Side-chain variants of a minibinder against a Rhipicephalus salivary lipocalin

A tryptophan on a β-strand, next to a loop tyrosine, marked the site examined on the target, a putative group I salivary lipocalin from Rhipicephalus. The binder was a helical minibinder of 65 residues. All structures and binding effects described here were predicted by computation, and none was measured.

Target sequence: MFQIQRMAEERLWFIFLWTSILATQAGPAGRNYFNALDIRKFYRTRHPIWCLQTTERTQYTCKVDVTRIITRDYVIFSRLYYWYIAKVNNTLEGVFQTGEKKATNPDRMMVHFPKIMFTETEQVQYESTDSHCGVFLISSIAGTKHLELRVWNVSVHRVDRKCLAYFHFMAHKTRQLYKVLYNNTCQRIIQ

Starting binder sequence: MSEREELYEKKSKEFKEELERLSKKHGGNMEETLAELLPSFLKLKLQFPFRFRDYAYELIDDHFK

Predicted complex (target, then binder):
């Protein structure tokens, strides 16, 4: 009986060391997952927010959101892009929503496009610890879905590696190709 | 031909005609033509997801080649 416990004690030490390593590495990342995807935290900024990469098959380039007004319940933002060479600037409203009945923070917003009577749900699925990078699932009322990697301008040249990896993993998992929408000449659209 | 297929063919033809009309209106200027064409593109992409998008992009690319 006690000799069996000696073997169990050795296994417990190995398991303890292993679990301690995992707990240490999971702590900062686990906090981000547990405490909250919060789309308001991502959009509560004066920094332009670039869509660096998308899985949408599109002729958009330089797609960027600029927050104008943000409240507890909604955000008003400018969304700019080039469609081919045509510059587009739309003022949009995103109404914040929760995905779960008891969630304390909204993880999505409903964006209405009044000129074409269209609505999209834009849902944050990953948010970096500093909130400078997010992965978004975009769902249209027509049933189409795609992913976007959105990054604050201040971090556009140093994208959070876990955030980028999450975007590429999810694109791969859903068998979607992706393209880069941002390059350094894009800065002109916000000037 | 089904009713939906007839609608798609009609709308696709109307879009091609709109591109040509706007291009003539703007003297072949790509930026002005596409800026005015965009609402029609977005409406039809919503009505005919995926199918219209590829057709429209081929049409635009060929027109401004």
């Amino acid at each position: 009986m006690f000799q069996i416990q000696r073997m169990a004690e050795e296994r417990l030490w190995f398991i303890f060391l292993w679990t301690s390593i995992l707990a240490t590495q999971a702590g900062p990342a686990g906090r981000n997952y547990f405490n909250a995807l919060d789309i308001r935290k991502f959009y509560r900024t004066r920094h332009p927010i670039w869509c660096l990469q998308t899985t949408e098959r599109t002729q958009y380039t330089c797609k960027v959101d600029v927050t104008r007004i943000i409240t507890r319940d909604y955000v008003i933002f400018s969304r700019l892009y080039y469609w081919y060479i045509a510059k587009v600037n739309n003022t949009l409203e995103g109404v914040f929503q929760t995905g779960e009945k008891k969630a304390t923070n909204p993880d999505r917003m409903m964006v209405h496009f009044p000129k074409i009577m269209f609505t999209e749900t834009e849902q944050v699925q990953y948010e970096s610890t500093d909130s400078h990078c997010g992965v978004f699932l975009i769902s249209s009322i027509a049933g189409t879905k795609h992913l976007e990697l959105r990054v604050w301008n201040v971090s556009v040249h140093r994208v959070d590696r876990k955030c980028l990896a999450y975007f590429h993993f999810m694109a791969h998992k859903t068998r979607q190709l992706y393209k880069v929408l941002y390059n350094n000449t894009c800065q002109r659209i916000i000037q | 031909m089904s009713e939906r297929e007839e609608l798609y063919e009609k709308k696709s033809k109307e879009f091609k005609e709109e591109l040509e009309r706007l291009s003539k209106k703007h003297g072949g200027n790509m930026e002005e033509t596409l800026a005015e064409l965009l609402p029609s593109f977005l409406k039809l992409k919503l009505q005919f997801p995926f199918r219209f998008r590829d057709y429209a992009y081929e049409l635009i690319d060929d027109h401004f080649k």

Helices 2 and 3 of the starting binder lay around target W83 and Y84, while binder K45 and D54 formed salt bridges with target E56 and R57, respectively. Each variant was built on, and compared with, the best design at that point, called the template. Mutations always refer to the binder.

1. Where L38V and L42F were made, predicted affinity fell sharply. In helix 2, the shorter V38 still met target W83 and V88, while F42 kept target I116 and added Y60. No partner was lost, so the contacts did not explain the drop, although valine's low helix propensity may have contributed.

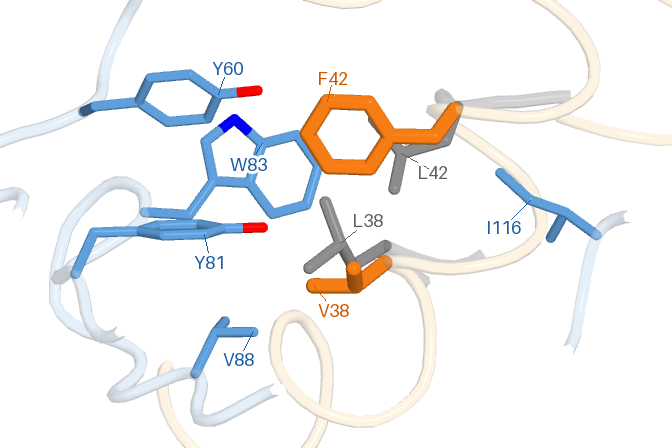
L38V and L42F near target Y60, W83, V88 and I116, with old side chains in gray, new ones in orange and target residues in blue. In every panel, a dashed line is a polar contact in that particular model; some don't hold up in repeat predictions, and the text doesn't count them.

2. The predicted outcome of A35M and L46F for target engagement was a large loss. In helix 2, M35 rested against target A86, which alanine had only grazed, and F46 took over leucine's contact with target F118. The binder shifted on the site, suggesting that the added bulk did not fit the original arrangement.

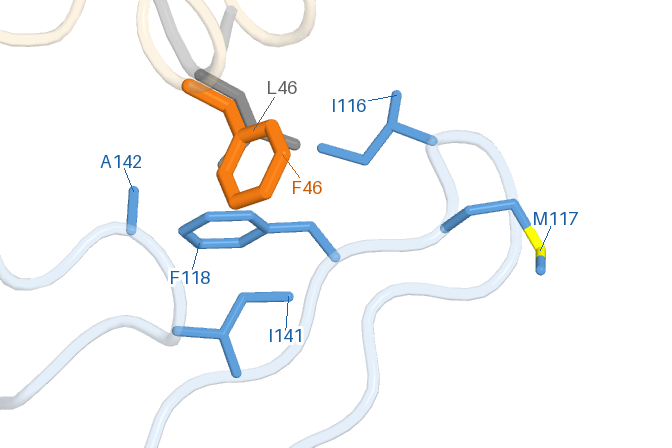
L46F near target I116, F118, I141 and A142.

3. Once A35I and I60L were made, the binder was expected to grip far more loosely than the template. Binder A35 had grazed target A86, and I60 in helix 3 had lain against target W83 and Y84. The variant could not be placed reliably, leaving its contacts, and the mutation responsible, unknown.

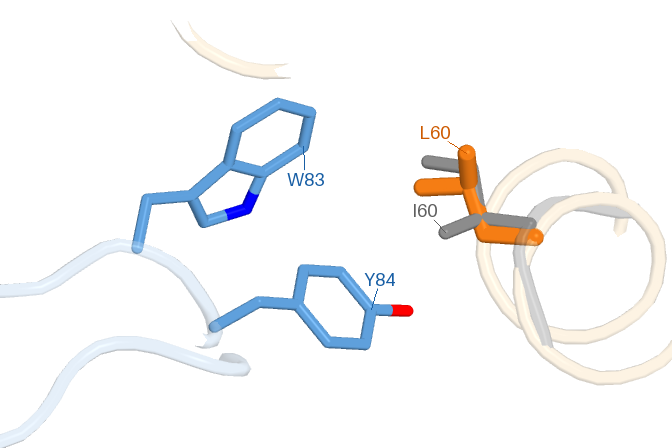
I60L laid onto the earlier design's pose, beside target W83 and Y84.

4. The computed affinity conferred by Y57S and I60V trailed far behind that of the template. Binder Y57 had contacted target T58, Q59, W83 and Y84, hydrogen bonding to W83 and the Q59 backbone. No dependable complex emerged. Shrinking both helix 3 side chains plausibly removed cover from the target's aromatic pair.

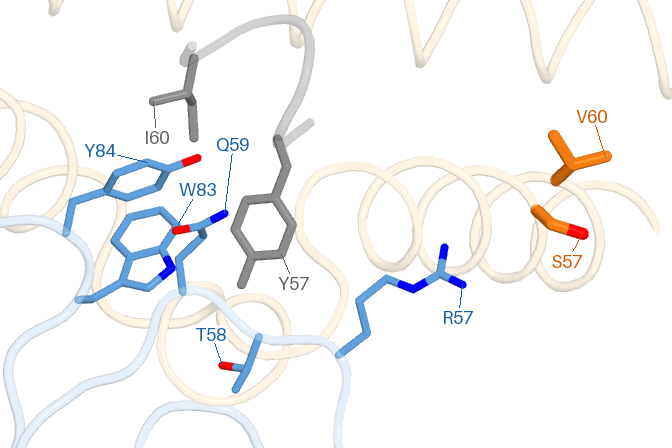
Y57S and I60V laid onto the earlier design's pose, beside target T58, Q59, W83 and Y84.

5. Where L38H, Y57F and D61E were made, modelled affinity climbed. Binder H38 kept leucine's contacts with target W83 and V88, reached Y60 and Y81, and hydrogen bonded to Y81. Binder F57 lost the tyrosine's hydrogen bonds and touched only target Q59 and Y84, while the longer E61 added packing to the existing hydrogen bond with target Y84. Binder R53 also gained a hydrogen bond to the target R57 backbone. A polar ring appeared well suited to the tyrosines near position 38, although no mutation was isolated. This variant became the template.

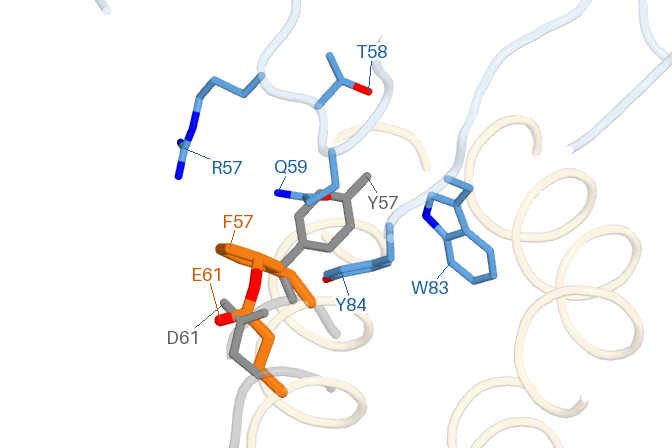
Y57F and D61E near target T58, Q59, W83 and Y84.

6. For predicted engagement, the outcome of F41W and R53S was a large loss. Binder W41 met target Y60 and W83, as phenylalanine had. Binder R53 had lain along target R57 and bonded to its backbone despite their like charges, whereas serine hardly reached it. Either that loss or crowding by the larger indole could have been responsible.

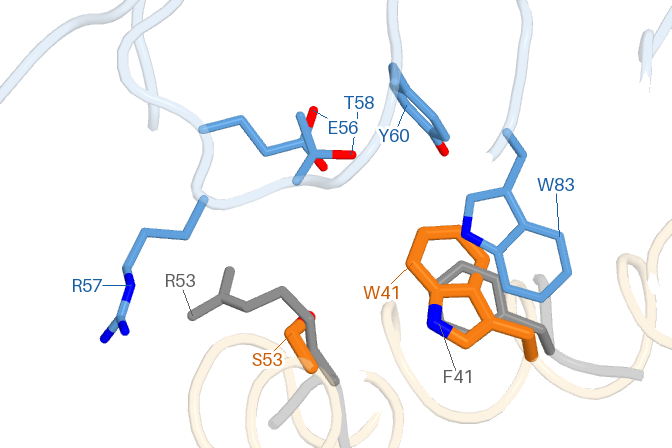
F41W and R53S near target E56, R57, Y60 and W83.

7. With L42M, D54Q and E61D in place, the binder was predicted to grip about as tightly as the template, which was retained. Binder M42 kept target I116 but lost F113, Q54 replaced the salt bridge to target R57 with a hydrogen bond, and D61 kept only its hydrogen bond to target Y84. A new salt bridge between binder R53 and target E56 may have offset these losses.

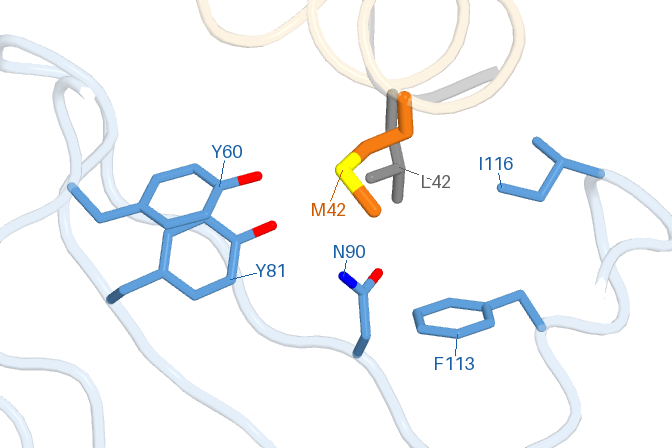
L42M near target Y60, F113 and I116.

8. The predicted affinity conferred by F50D and F57Y exceeded that of the template. Binder D50 stayed against target T144, suggesting that this small polar residue did not need an aromatic partner. The restored Y57 regained target T58, W83 and the hydrogen bond to the Q59 backbone. Binder E61 added a hydrogen bond to target Q59, while binder L46 left target F118. The mutations' effects could not be separated, and both were carried forward.

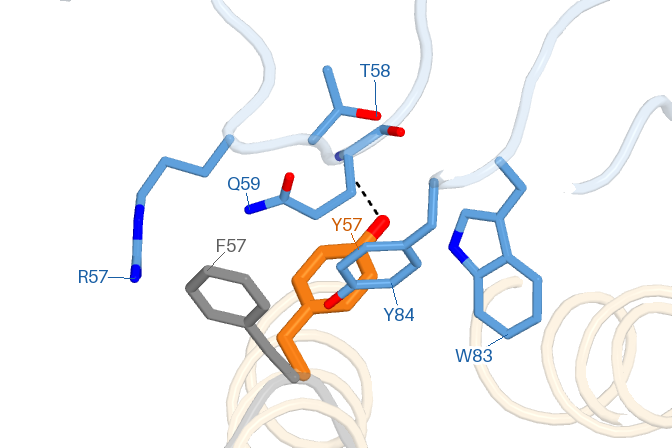
F57Y near target T58, Q59, W83 and Y84.

9. Where L37M, D54N and I60R were made, computed affinity dropped steeply. Binder L37 had skimmed target W83, D54 had paired with target R57, and I60 had covered target W83 and Y84. The variant had no reliable placement. As in variants 3 and 4, I60 had been replaced, suggesting that its branched, nonpolar shape mattered, although it was never changed alone.

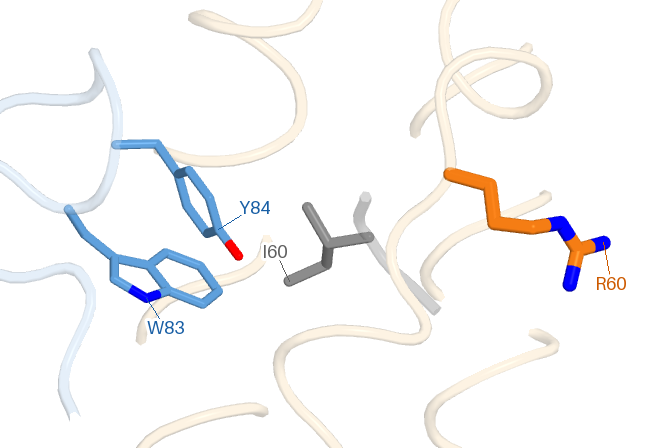
I60R laid onto the earlier design's pose, beside target W83 and Y84.

10. The modelled outcome of A35V, L46F and D50E was a loss of engagement. Binder V35 made fuller contact with target A86, and F46 added target F118 to leucine's partners F113, I116 and E120. However, E50 only brushed target T144 and R57, binder L42 lost target F113, and binder R53 traded packing against target R57 for a salt bridge with E56. As in variant 2, extra bulk at positions 35 and 46 may have disturbed the fit.

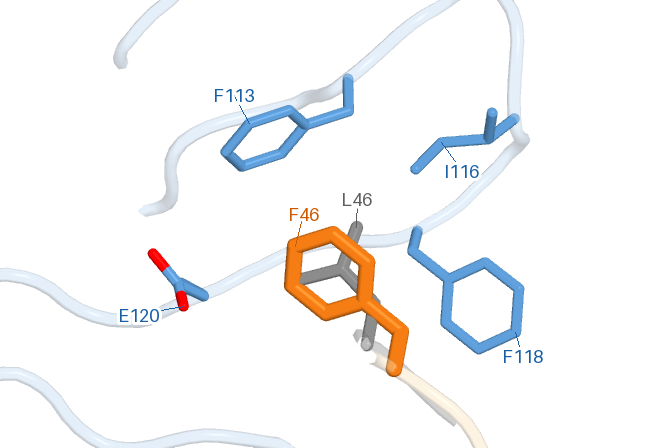
L46F near target F113, I116, F118 and E120.

11. Once E31I, L34M and D54Q were made, the expected grip was far looser than the template's. Binder I31 still met target I85, and M34 still met target W83 and Y84. Position 54 lost its salt bridge, binder Y57 lost target W83, and binder E61 lost its bond to target Q59, although contacts formed elsewhere. Because D54Q had been tolerated in variant 7, the helix 2 mutations were the likelier cause, though the template had since changed.

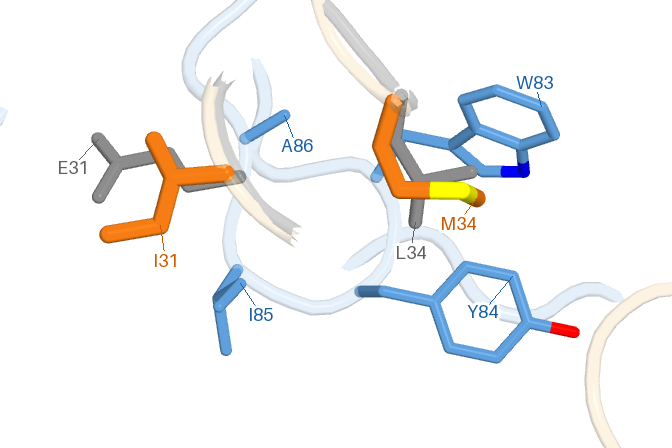
L34M and E31I near target W83, Y84, I85 and A86.

12. The computed affinity conferred by P49G and Y57D surpassed the template's. Binder P49, in the loop before helix 3, had rested on target S140, A142 and T144, whereas glycine only grazed the last two. D57 exchanged tyrosine's broad packing and backbone bond for a hydrogen bond to target Y84, and binder K43 and L46 gained target F118. A more flexible loop may have let helix 2 settle, or the carboxylate may have suited the target's tyrosine hydroxyl. Both mutations entered the template.

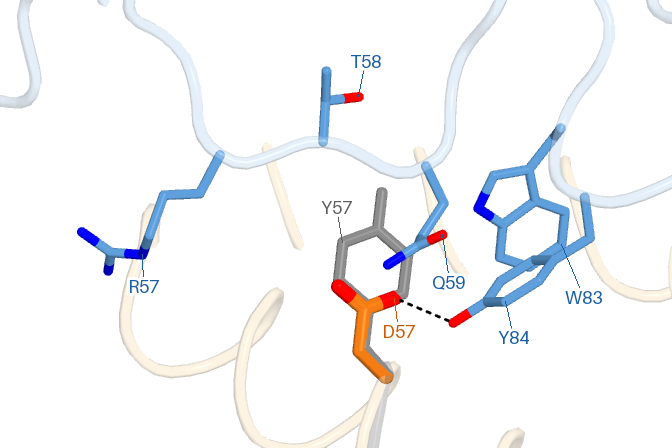
Y57D near target T58, Q59, W83 and Y84.

13. Where H38D and F41S were made, predicted affinity fell markedly. Binder D38 retained histidine's partners, including hydrogen bonds to target Y60 and Y81, while S41 kept target W83 but lost Y60. Binder L46 and D50 also lost target I116 and T144, respectively. Placing a charge among aromatic rings while removing a neighbouring phenyl group was plausibly costly.

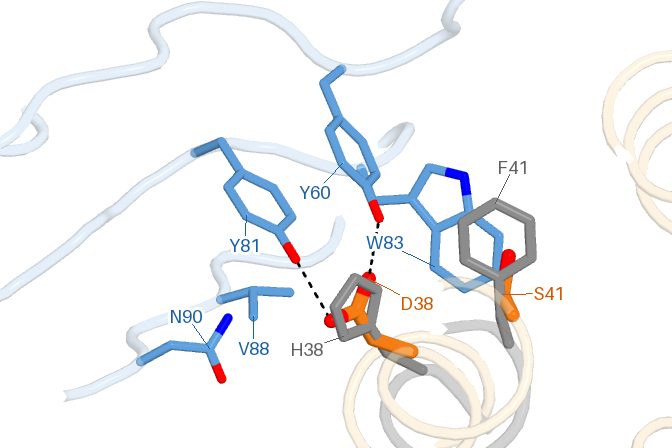
H38D and F41S near target Y60, Y81, W83 and V88.

14. The outcome of H38D and L42P for computed engagement was a large loss. Binder D38 hydrogen bonded to target Y81 and N90 rather than Y81 and Y60. P42 kept target F113, but both it and binder L46 lost target I116. Proline probably distorted helix 2, although the aspartate shared with variant 13 was also suspect.

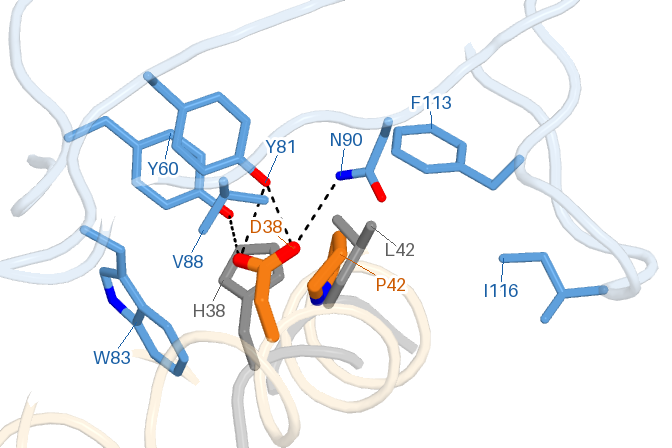
H38D and L42P near target Y60, Y81, N90, F113 and I116.

15. Once F41L and D54K were made, the binder was predicted to hold about as tightly as the template, and neither was kept. Binder L41 retained target W83 but not Y60. K54 gave up the salt bridge to target R57, and binder D50 lost target T144. Tolerance of a charge reversal suggested that this salt bridge contributed little.

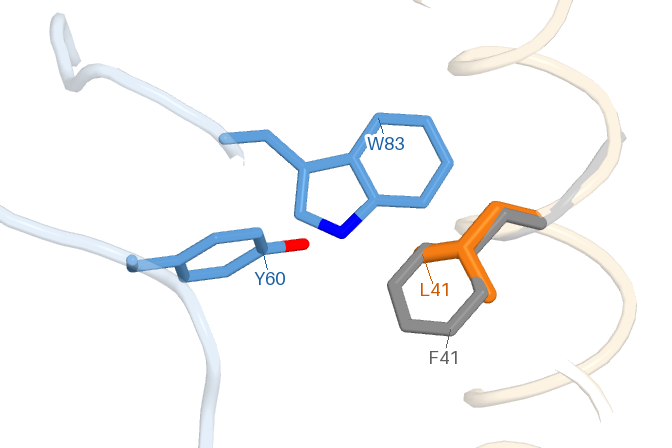
F41L near target Y60 and W83.

16. The modelled affinity conferred by F48V and R53D fell far short of the template's. Binder position 48 only skimmed target A142 with either side chain. D53 lost arginine's packing and backbone hydrogen bond at target R57 and put a negative charge near target E56. Together with variant 6, this pointed to a role for R53, although valine may also have destabilized helix 2.

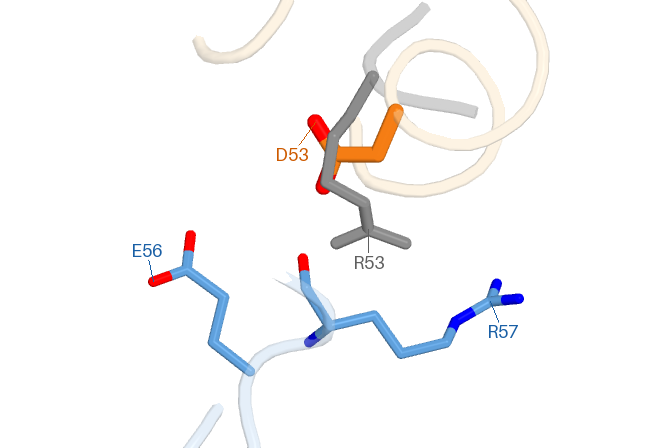
R53D near target E56 and R57.

17. Where S12A, F41Y and D62E were made, predicted affinity was essentially preserved, and the template stood. Binder Y41 met target Y60 and W83 as phenylalanine had, so the hydroxyl appeared to be accommodated. Positions 12 in helix 1 and 62 in helix 3 had no lasting target contact before or after.

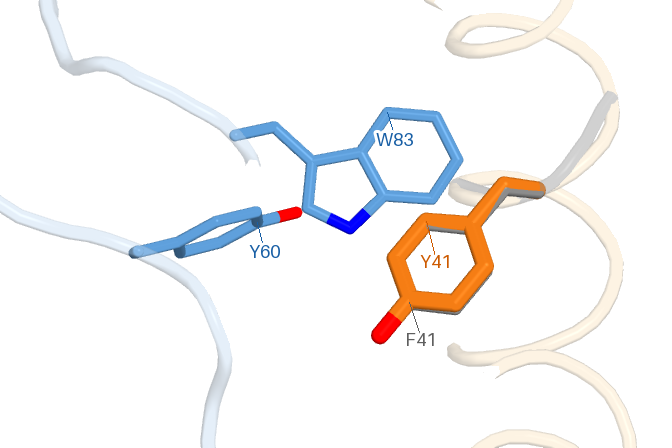
F41Y near target Y60 and W83.

18. The predicted outcome of S2T and E32K was no appreciable change in engagement, and neither was adopted. Consistent with this, neither position 2 in the binder's N-terminal loop nor position 32 in helix 2 held a steady target contact in either form.

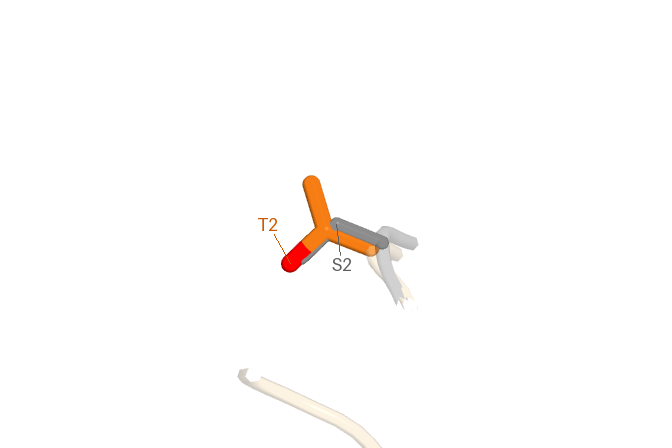
S2T, with no target residue close enough to be drawn.

Variant 12 was the best design overall. It differed from the start by L38H, P49G, F50D, Y57D and D61E, and was predicted to bind far better, through a confidently modelled interface.

Final binder sequence: MSEREELYEKKSKEFKEELERLSKKHGGNMEETLAELHPSFLKLKLQFGDRFRDYADELIEDHFK

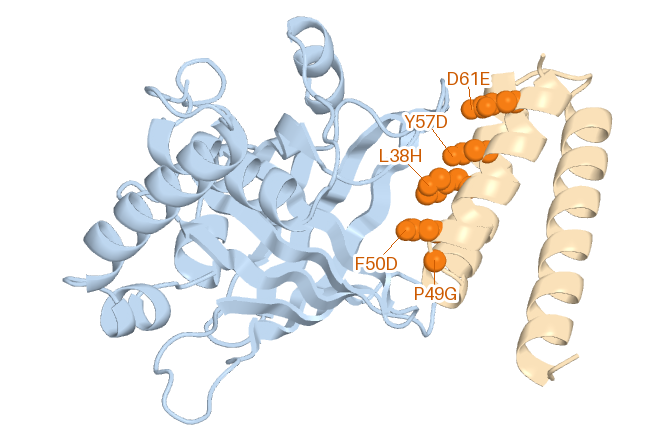
The final complex, with the target in pale blue, the binder in pale orange and side chains that differ from the start as orange spheres.

The predictions favored nonpolar cover for target W83 and Y84, supplied by binder M30, L34, L37, F41 and I60, and leucines at binder positions 42 and 46 against the target loop bearing F113, I116 and F118. Hydrogen bonds complemented this packing: binder H38 to target Y60 and Y81, binder D57 and E61 to target Y84, and binder R53 to the target R57 backbone. Glycine and aspartate were favored at binder positions 49 and 50. Position 41 tolerated leucine or tyrosine, and the salt bridge at 54 appeared dispensable. Because mutations came in groups, what to avoid remained an inference: replacing binder I60 or R53, enlarging positions 35 and 46 together, or placing valine or aspartate at 38, serine or tryptophan at 41, or proline or phenylalanine at 42.